Interviewer: The starting design is a 77-residue minibinder with this sequence: HHHHHQIEKILPSIAKALLNILKKLSKSGHSHSKEIFYKVRKLLKEQVAVLKANGGGDDEDFKKYFAKLFDTLEKSK

Its target is a cyclic nucleotide-binding protein from a Rhodospirillaceae bacterium: MDTDINQEVALLRKTPLFENVELAKLKLLAFASERLIFHPGQVVFKQGETGDAAYLILNGEARVTVEGASGELELARVREHEIVGEIAILCDAPRIATIIAETELSTLRISKDLFLSLIEEFPKVAIEVIRELARRLQSSNMQLQSVKARGPGD

The two are predicted to dock like this:
């Protein structure tokens, strides 16, 4: 048990999100969180579901998708060190997208209450979450522009 | 046009998440809250400018989704 927690803490230290979180808090985070492994094609969570956790990607790659009239639309890919599912818990709202493992995907599931406490206690964690949201805002803007450019109404 | 609708729904959700995390920072009493609000405001201005420069969508959608965010950021000084 101690060896497994130390391995998780080492992974968390490599994550920019937790770069300045002290060791004692990282150990608490690792102890209070659940490591989950998803196989390719497995759904981490689905659009419309109640969100009660955020997922930190420890290793692997996942697809971010939404349901459209013509089926599933891929919006983005997320990789090691990125966090997903934070929007639902920050907004107290349903999941806005489906996350599907593209490769073998190792995650740390961080409960809503724990995630929110980290943001409140550690301003640098909050800054990194803001940076991630801003990156997604930029990506979503680029996709919106791309869709509009493909077929402007004549 | 379903792709426009789905993508357009994501932007307000991201904006709302940003608003909520900024509110939590403001309430936490951390001394650098003003600096963080300034950085977020600058970032959002850059994203809006990129969208407008590339012939961004409906101006009404721009005003609806981002005006509330900018107003909140101004009031959170």

How does the binder sit?

Designer: Its first helix runs along a largely hydrophobic surface. Binder Ile7, Leu11, Ile14 and Leu18 follow the target helix carrying Leu144, Leu137, Leu133 and Ile130, while binder Ala17 and Ile21 meet target Leu90. The second helix flanks that same target helix, and the third adds a little contact. All structures and outcomes here come from a prediction model, so real binding may differ.

Interviewer: The first candidate has phenylalanine in place of Ile14 and glutamate in place of Ser28, both in the first helix. What happens?

Designer: It ranks far lower, with no reliable pose, so the start remains the working design. Ile14 nestles against target Leu133, Arg136 and Leu137, where a ring may not fit. Ser28 grazes target Glu120, which could repel a glutamate. Either mutation might be responsible.

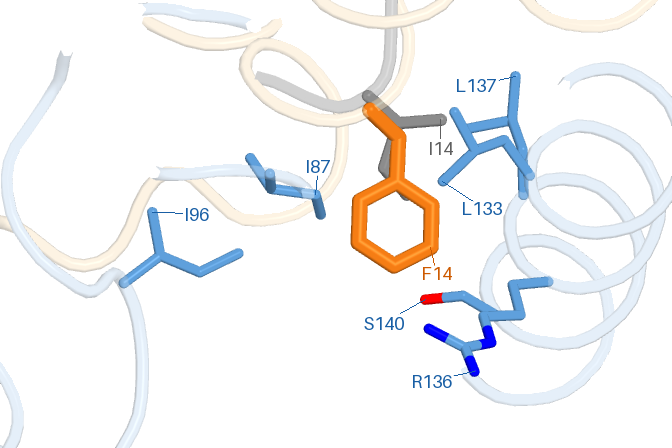
Phenylalanine in place of Ile14 near target Leu133, Arg136 and Leu137, with the old side chain gray, the new one orange and target residues blue. Each close-up shows one of several predicted models, with close polar atoms joined by dashes; the text counts only contacts that most of the models share.

Interviewer: What about leucine in place of Ile21 and arginine in place of Lys24, on the same helix?

Designer: That is predicted to improve binding, and both enter the working design. Leu21 keeps the hydrophobic contacts with target Leu90, Ile119, Val129 and Ile130. Arg24 preserves the salt bridge to target Glu120 and also lies against it. Both retain their chemistry in a different shape, which may fit more snugly.

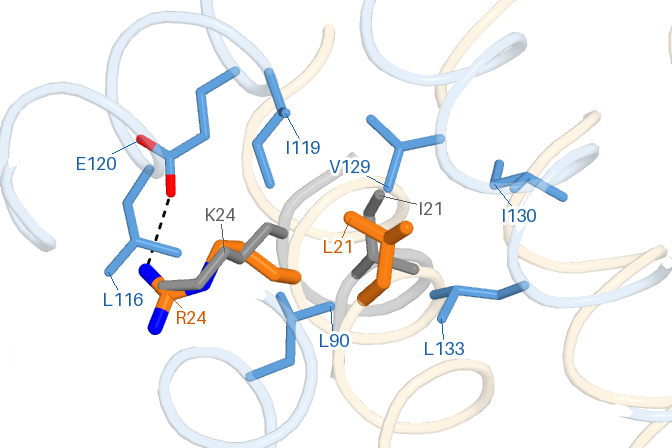
Leucine in place of Ile21 and arginine in place of Lys24, with target Leu90, Ile119, Glu120 and Ile130.

Interviewer: And glutamate in place of Ala17, with asparagine in place of Arg24?

Designer: The candidate falls far behind in the prediction, and the model cannot place it confidently. Ala17 tucks against target Ile87 and Leu90, probably a poor home for a larger, charged group. Asparagine, being neutral, cannot form Arg24's salt bridge to target Glu120.

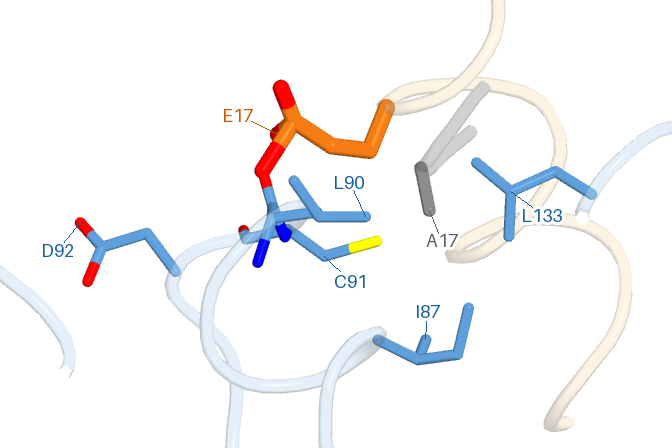
Glutamate in place of Ala17 beside target Ile87, Leu90 and Cys91.

Interviewer: How does alanine in place of Leu18 fare, alongside tyrosine in place of Phe62 in the third helix?

Designer: By the model, it is much less likely to bind, and no dependable pose emerges. Leu18 covers target Ile130, Leu133 and Ala134, so alanine may leave a cavity. Phe62 rests on target Leu137 and Asn141, where an added hydroxyl might be hard to accommodate.

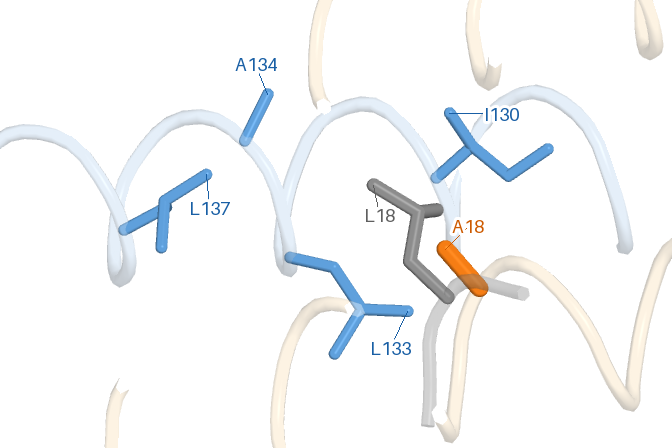
Alanine in place of Leu18, facing target Ile130, Leu133 and Ala134.

Interviewer: Take asparagine in place of Ile7 and leucine in place of Asn20, both in the first helix.

Designer: Those are predicted to diminish binding. Ile7 sits against target Gln143 and Leu144, whereas polar asparagine only brushes Ser140 and Leu144. Leu20 reaches target Cys91 but gives up the hydrogen bond to the backbone of Leu90. Binder His3 and Glu8 lose contacts too, suggesting a loosened helix end.

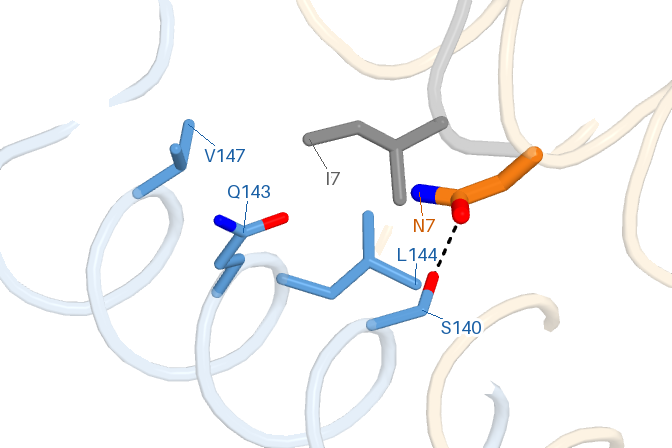
Asparagine in place of Ile7 near target Ser140, Gln143 and Leu144.

Interviewer: What does phenylalanine do in place of both Leu21 and Leu25?

Designer: It ranks far lower, without a trustworthy pose. Leu21 is already surrounded by target Leu90, Ile119, Val129 and Ile130, and Leu25, a turn away, touches target Ala126. The rings may simply be too bulky.

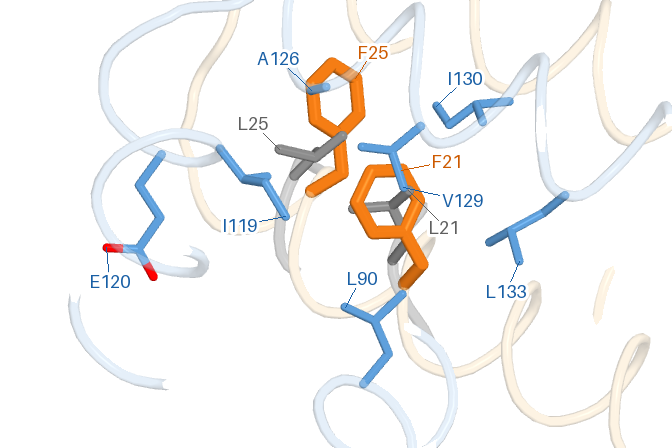
Phenylalanine in place of Leu21 and Leu25, among target Leu90, Ile119, Ala126 and Ile130.

Interviewer: Suppose there is glutamate in place of His2, at the binder's tip, and in place of His32, in the second helix.

Designer: That comes out ahead in the prediction, and both carry forward. Neither histidine holds a consistent contact in the working design. Glu2 lies against the target's Gly68 and Ala69 loop and hydrogen-bonds to the backbone of Ala69, perhaps anchoring the tip. Glu32 just reaches target Ile127. The pose also shifts, moving binder Leu25 from target Ala126 to Pro123 and Ile127, so the benefit may not be local.

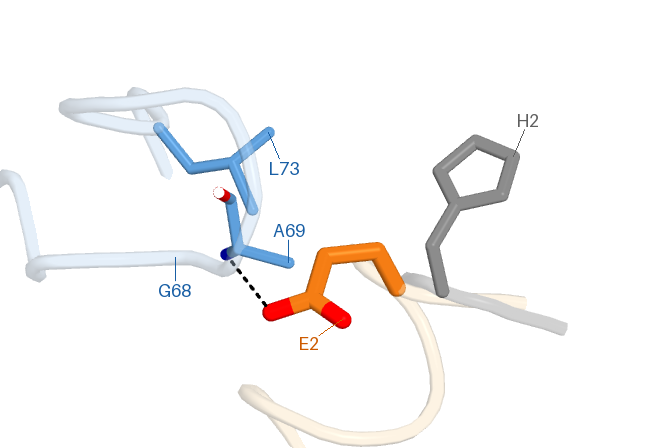
Glutamate in place of His2 by target Gly68, Ala69 and Leu73.

Interviewer: How about tyrosine in place of Ile10 in the first helix, with asparagine in place of Gly56 in a loop?

Designer: The pair is predicted to boost binding and joins the working design. Tyr10 meets target Leu75 and Ile96, just as isoleucine does, and position 56 stays clear of the target. The ring might cover that patch better, but the contacts don't explain the gain.

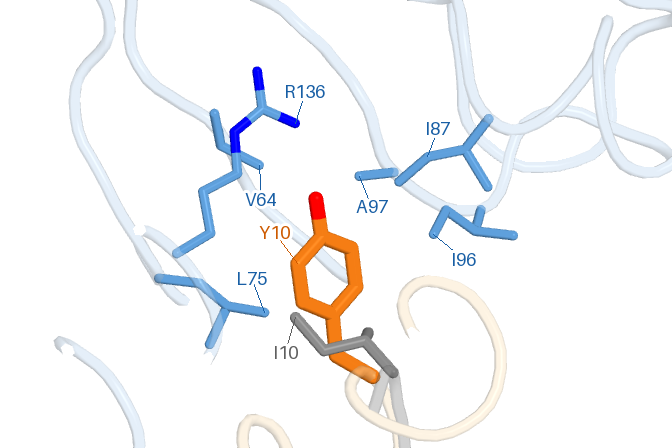
Tyrosine in place of Ile10 beside target Leu75 and Ile96.

Interviewer: And leucine in place of Ile7, with tyrosine in place of Glu32?

Designer: This one ranks lower. Leu7 actually adds target Leu75 and Gln143 to the contact with Leu144. However, Tyr32 loses glutamate's light touch on target Lys124 and Ile127, and binder Leu25 leaves Ile127. Removing an acid near a lysine could be the cost, though leucine's shape may also matter.

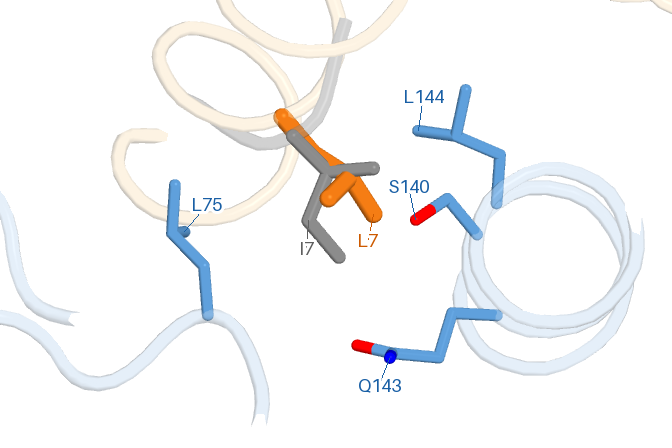
Leucine in place of Ile7 near target Leu75, Gln143 and Leu144.

Interviewer: What follows from glutamate in place of His4 in the first helix and aspartate in place of Asn54 in the second?

Designer: They are predicted to impair binding severely. His4 lies across target Leu144 and Val147, and glutamate keeps only Leu144. Asp54 turns a faint contact with target Lys148 into a salt bridge, but an exposed charge pair may be worth less than the lost hydrophobic cover.

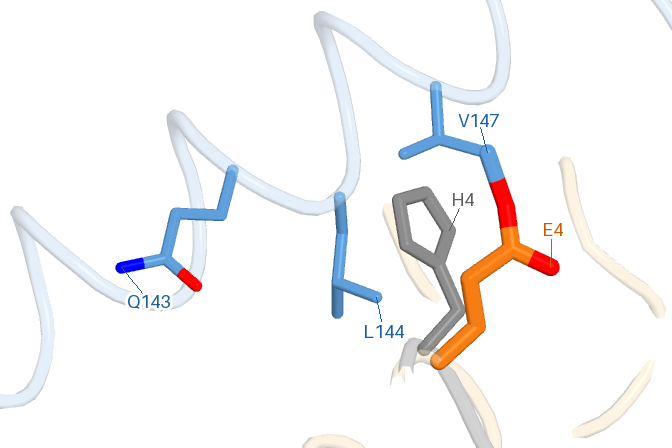
Glutamate in place of His4 next to target Leu144 and Val147.

Interviewer: Consider phenylalanine in place of Leu22 in the first helix and leucine in place of Glu46 in the second.

Designer: The model makes that much less likely to bind. Phe22 presses more fully on target Ile130, while Leu46 loses glutamate's slight contact with target Asn141. Binder Val50 also comes off target Gln145. The helices may settle differently, but the contacts leave so large a drop unexplained.

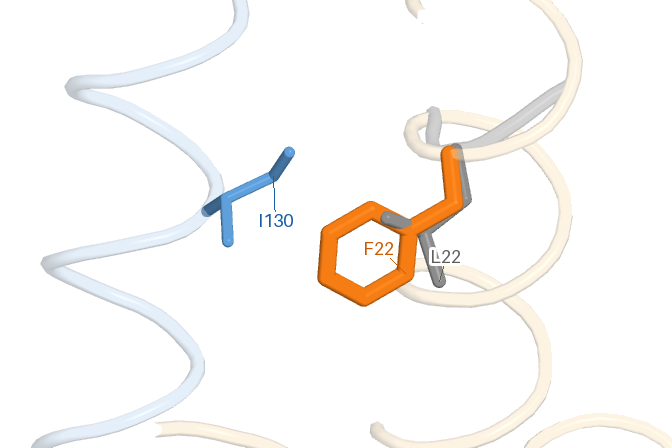
Phenylalanine in place of Leu22 beside target Ile130.

Interviewer: What about aspartate in place of Glu2, with tyrosine in place of Val48 in the second helix?

Designer: It ranks higher, and the working design takes both. Asp2 keeps the hydrogen bond to the backbone of target Ala69 and trades contact with Leu73 for Gly68. A shorter acid may suit that loop. Position 48 has no lasting target contact either way, though it could act through the binder's fold.

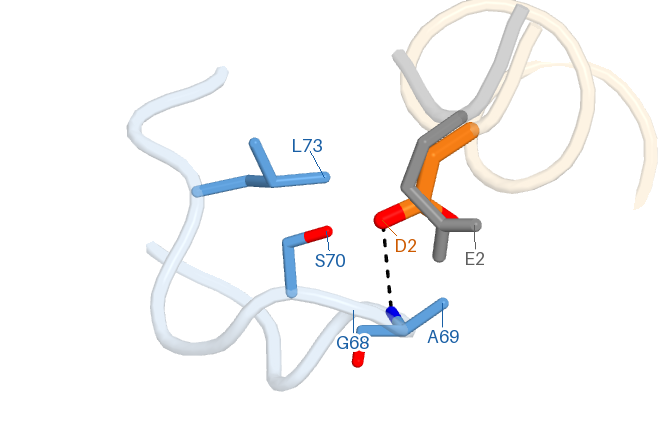
Aspartate in place of Glu2 at target Gly68, Ala69 and Ser70.

Interviewer: And glutamine in place of Val50, with phenylalanine in place of Leu51, in that second helix?

Designer: They come out far behind in the prediction. Val50 rests against target Leu144 and Gln145, whereas glutamine merely skims Asn141. Phe51, like leucine, makes only glancing contact. Losing a compact hydrophobic contact plausibly hurts, and distant binder Leu25 and Ser28 also leave target Pro123.

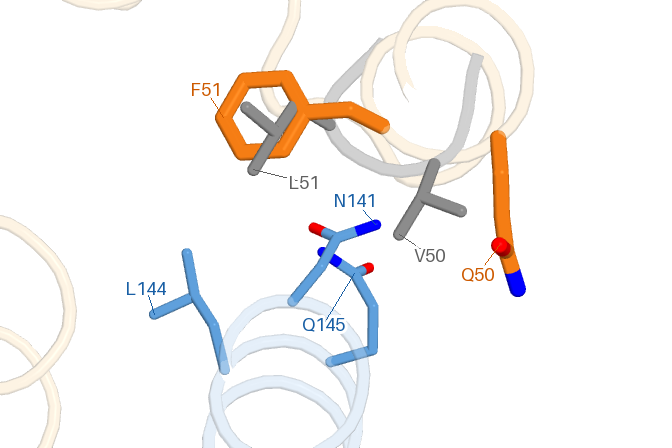
Glutamine in place of Val50 and phenylalanine in place of Leu51 near target Asn141, Leu144 and Gln145, with the old binder laid onto the new pose.

Interviewer: What if glutamate in place of His4 accompanies phenylalanine in place of Leu51?

Designer: That is predicted to diminish binding sharply. Glu4 gains a salt bridge to target Lys148 but again loses Val147, and Phe51 drifts from target Leu144 toward Asn141. Binder Ser28 and His30 lose target Pro123 and Ile127, respectively, hinting at a disturbed fit farther along.

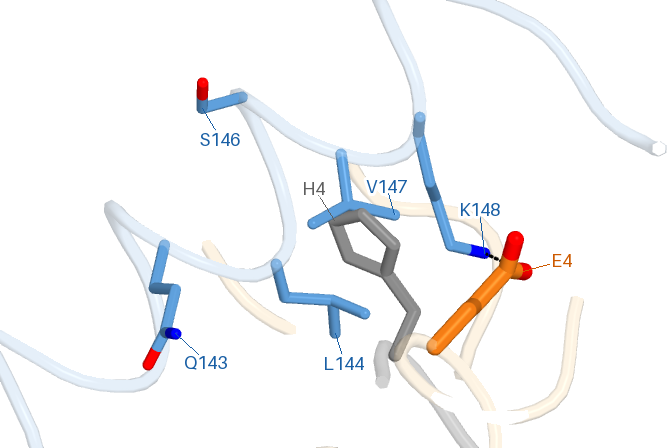
Glutamate in place of His4 with target Leu144, Val147 and Lys148.

Interviewer: And phenylalanine in place of Leu51 with glutamate in place of Lys39, also in the second helix?

Designer: It ranks far lower. Phe51 now settles on target Leu144. Glu39 bridges to target Arg131, where lysine makes no stable contact, but binder Glu32 loses its own bridge to that arginine. Ser28 and His30 detach again, which casts suspicion on the shared Phe51, although it never appears alone.

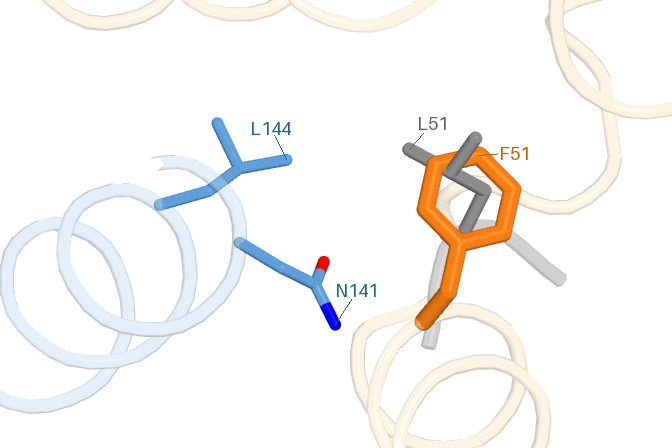
Phenylalanine in place of Leu51 near target Asn141 and Leu144.

Interviewer: Staying on that helix, what about isoleucine in place of Val40 and methionine in place of Val50?

Designer: Predicted binding is greatly impaired. Ile40 makes firmer contact with target Ile130, but Met50 keeps only Gln145 and loses Leu144. Binder Glu32 also loses its salt bridge to target Lys124. The larger side chains may nudge the helix out of position.

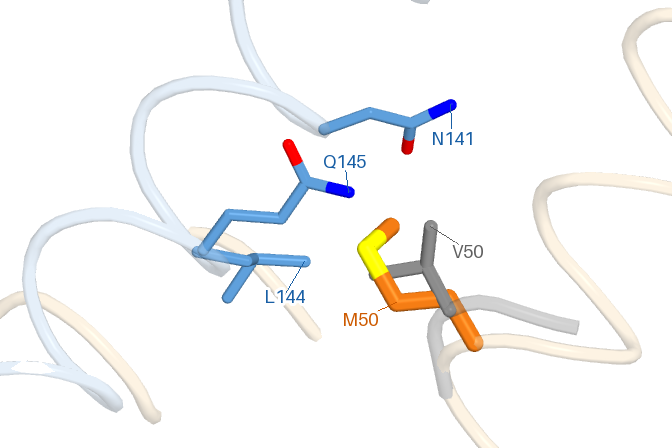
Methionine in place of Val50 by target Leu144 and Gln145.

Interviewer: How does leucine in place of Gln6 in the first helix do, with isoleucine in place of Gln47 in the second?

Designer: It is far less likely to bind, by the model. Leu6 keeps the same target neighbours, Val66, Gly68 and Leu73. Ile47 holds target Leu137 but loses Asn141, which may prefer a polar partner. Binder Glu32 loses its bridges to target Lys124 and Arg131 as well.

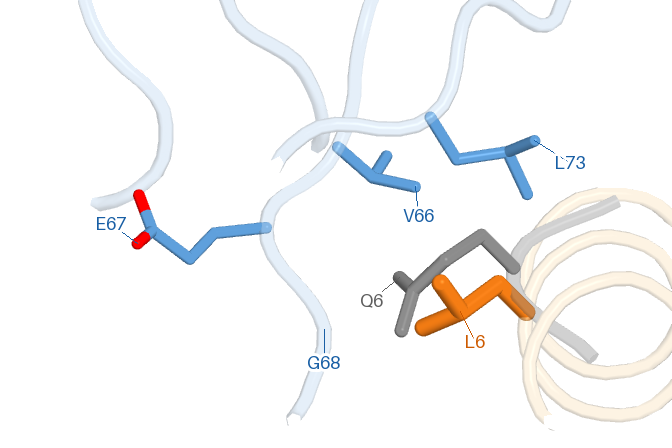
Leucine in place of Gln6 beside target Val66, Gly68 and Leu73.

Interviewer: Which design is best overall?

Designer: The one carrying Asp2, Tyr10, Leu21, Arg24, Glu32, Tyr48 and Asn56. It ranks far higher than the start, with a confidently predicted interface: HDHHHQIEKYLPSIAKALLNLLKRLSKSGHSESKEIFYKVRKLLKEQYAVLKANGNGDDEDFKKYFAKLFDTLEKSK

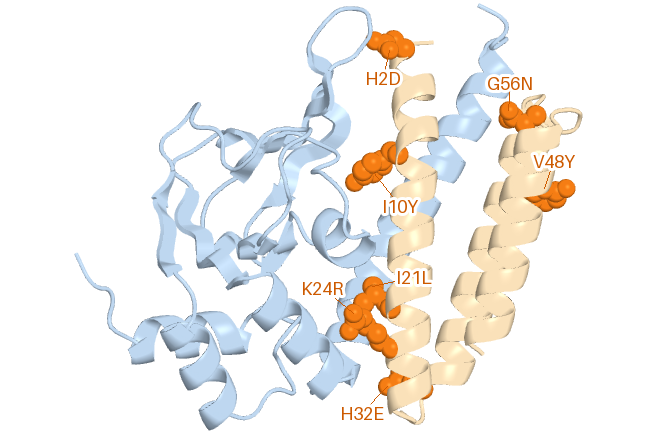
The final complex, target pale blue and binder pale orange, with side chains that differ from the start as orange spheres.

Interviewer: What does this target want from a binder?

Designer: The mutations come in pairs, so individual preferences are inferences. The predictions favor a first helix with closely sized hydrophobic side chains: Ile7 against target Leu144, Tyr10 on Ile96, Ile14 and Leu18 along Leu133, small Ala17 at Leu90, Leu21 between Leu90 and Ile130, and Leu25 by Pro123. Compact binder Val50 and flat His4 help cover target Leu144.

Around that core, they favor well-placed polar groups: binder Asp2 at the backbone of target Ala69, Asn20 at the backbone of Leu90, Arg24 opposite Glu120, Glu32 near Lys124 and Arg131, and Gln47 beside Asn141.

They argue against phenylalanine at binder positions 14, 21, 22, 25 and 51, against shrinking Leu18 or charging Ala17, and against trading hydrophobic cover for a salt bridge at the edge.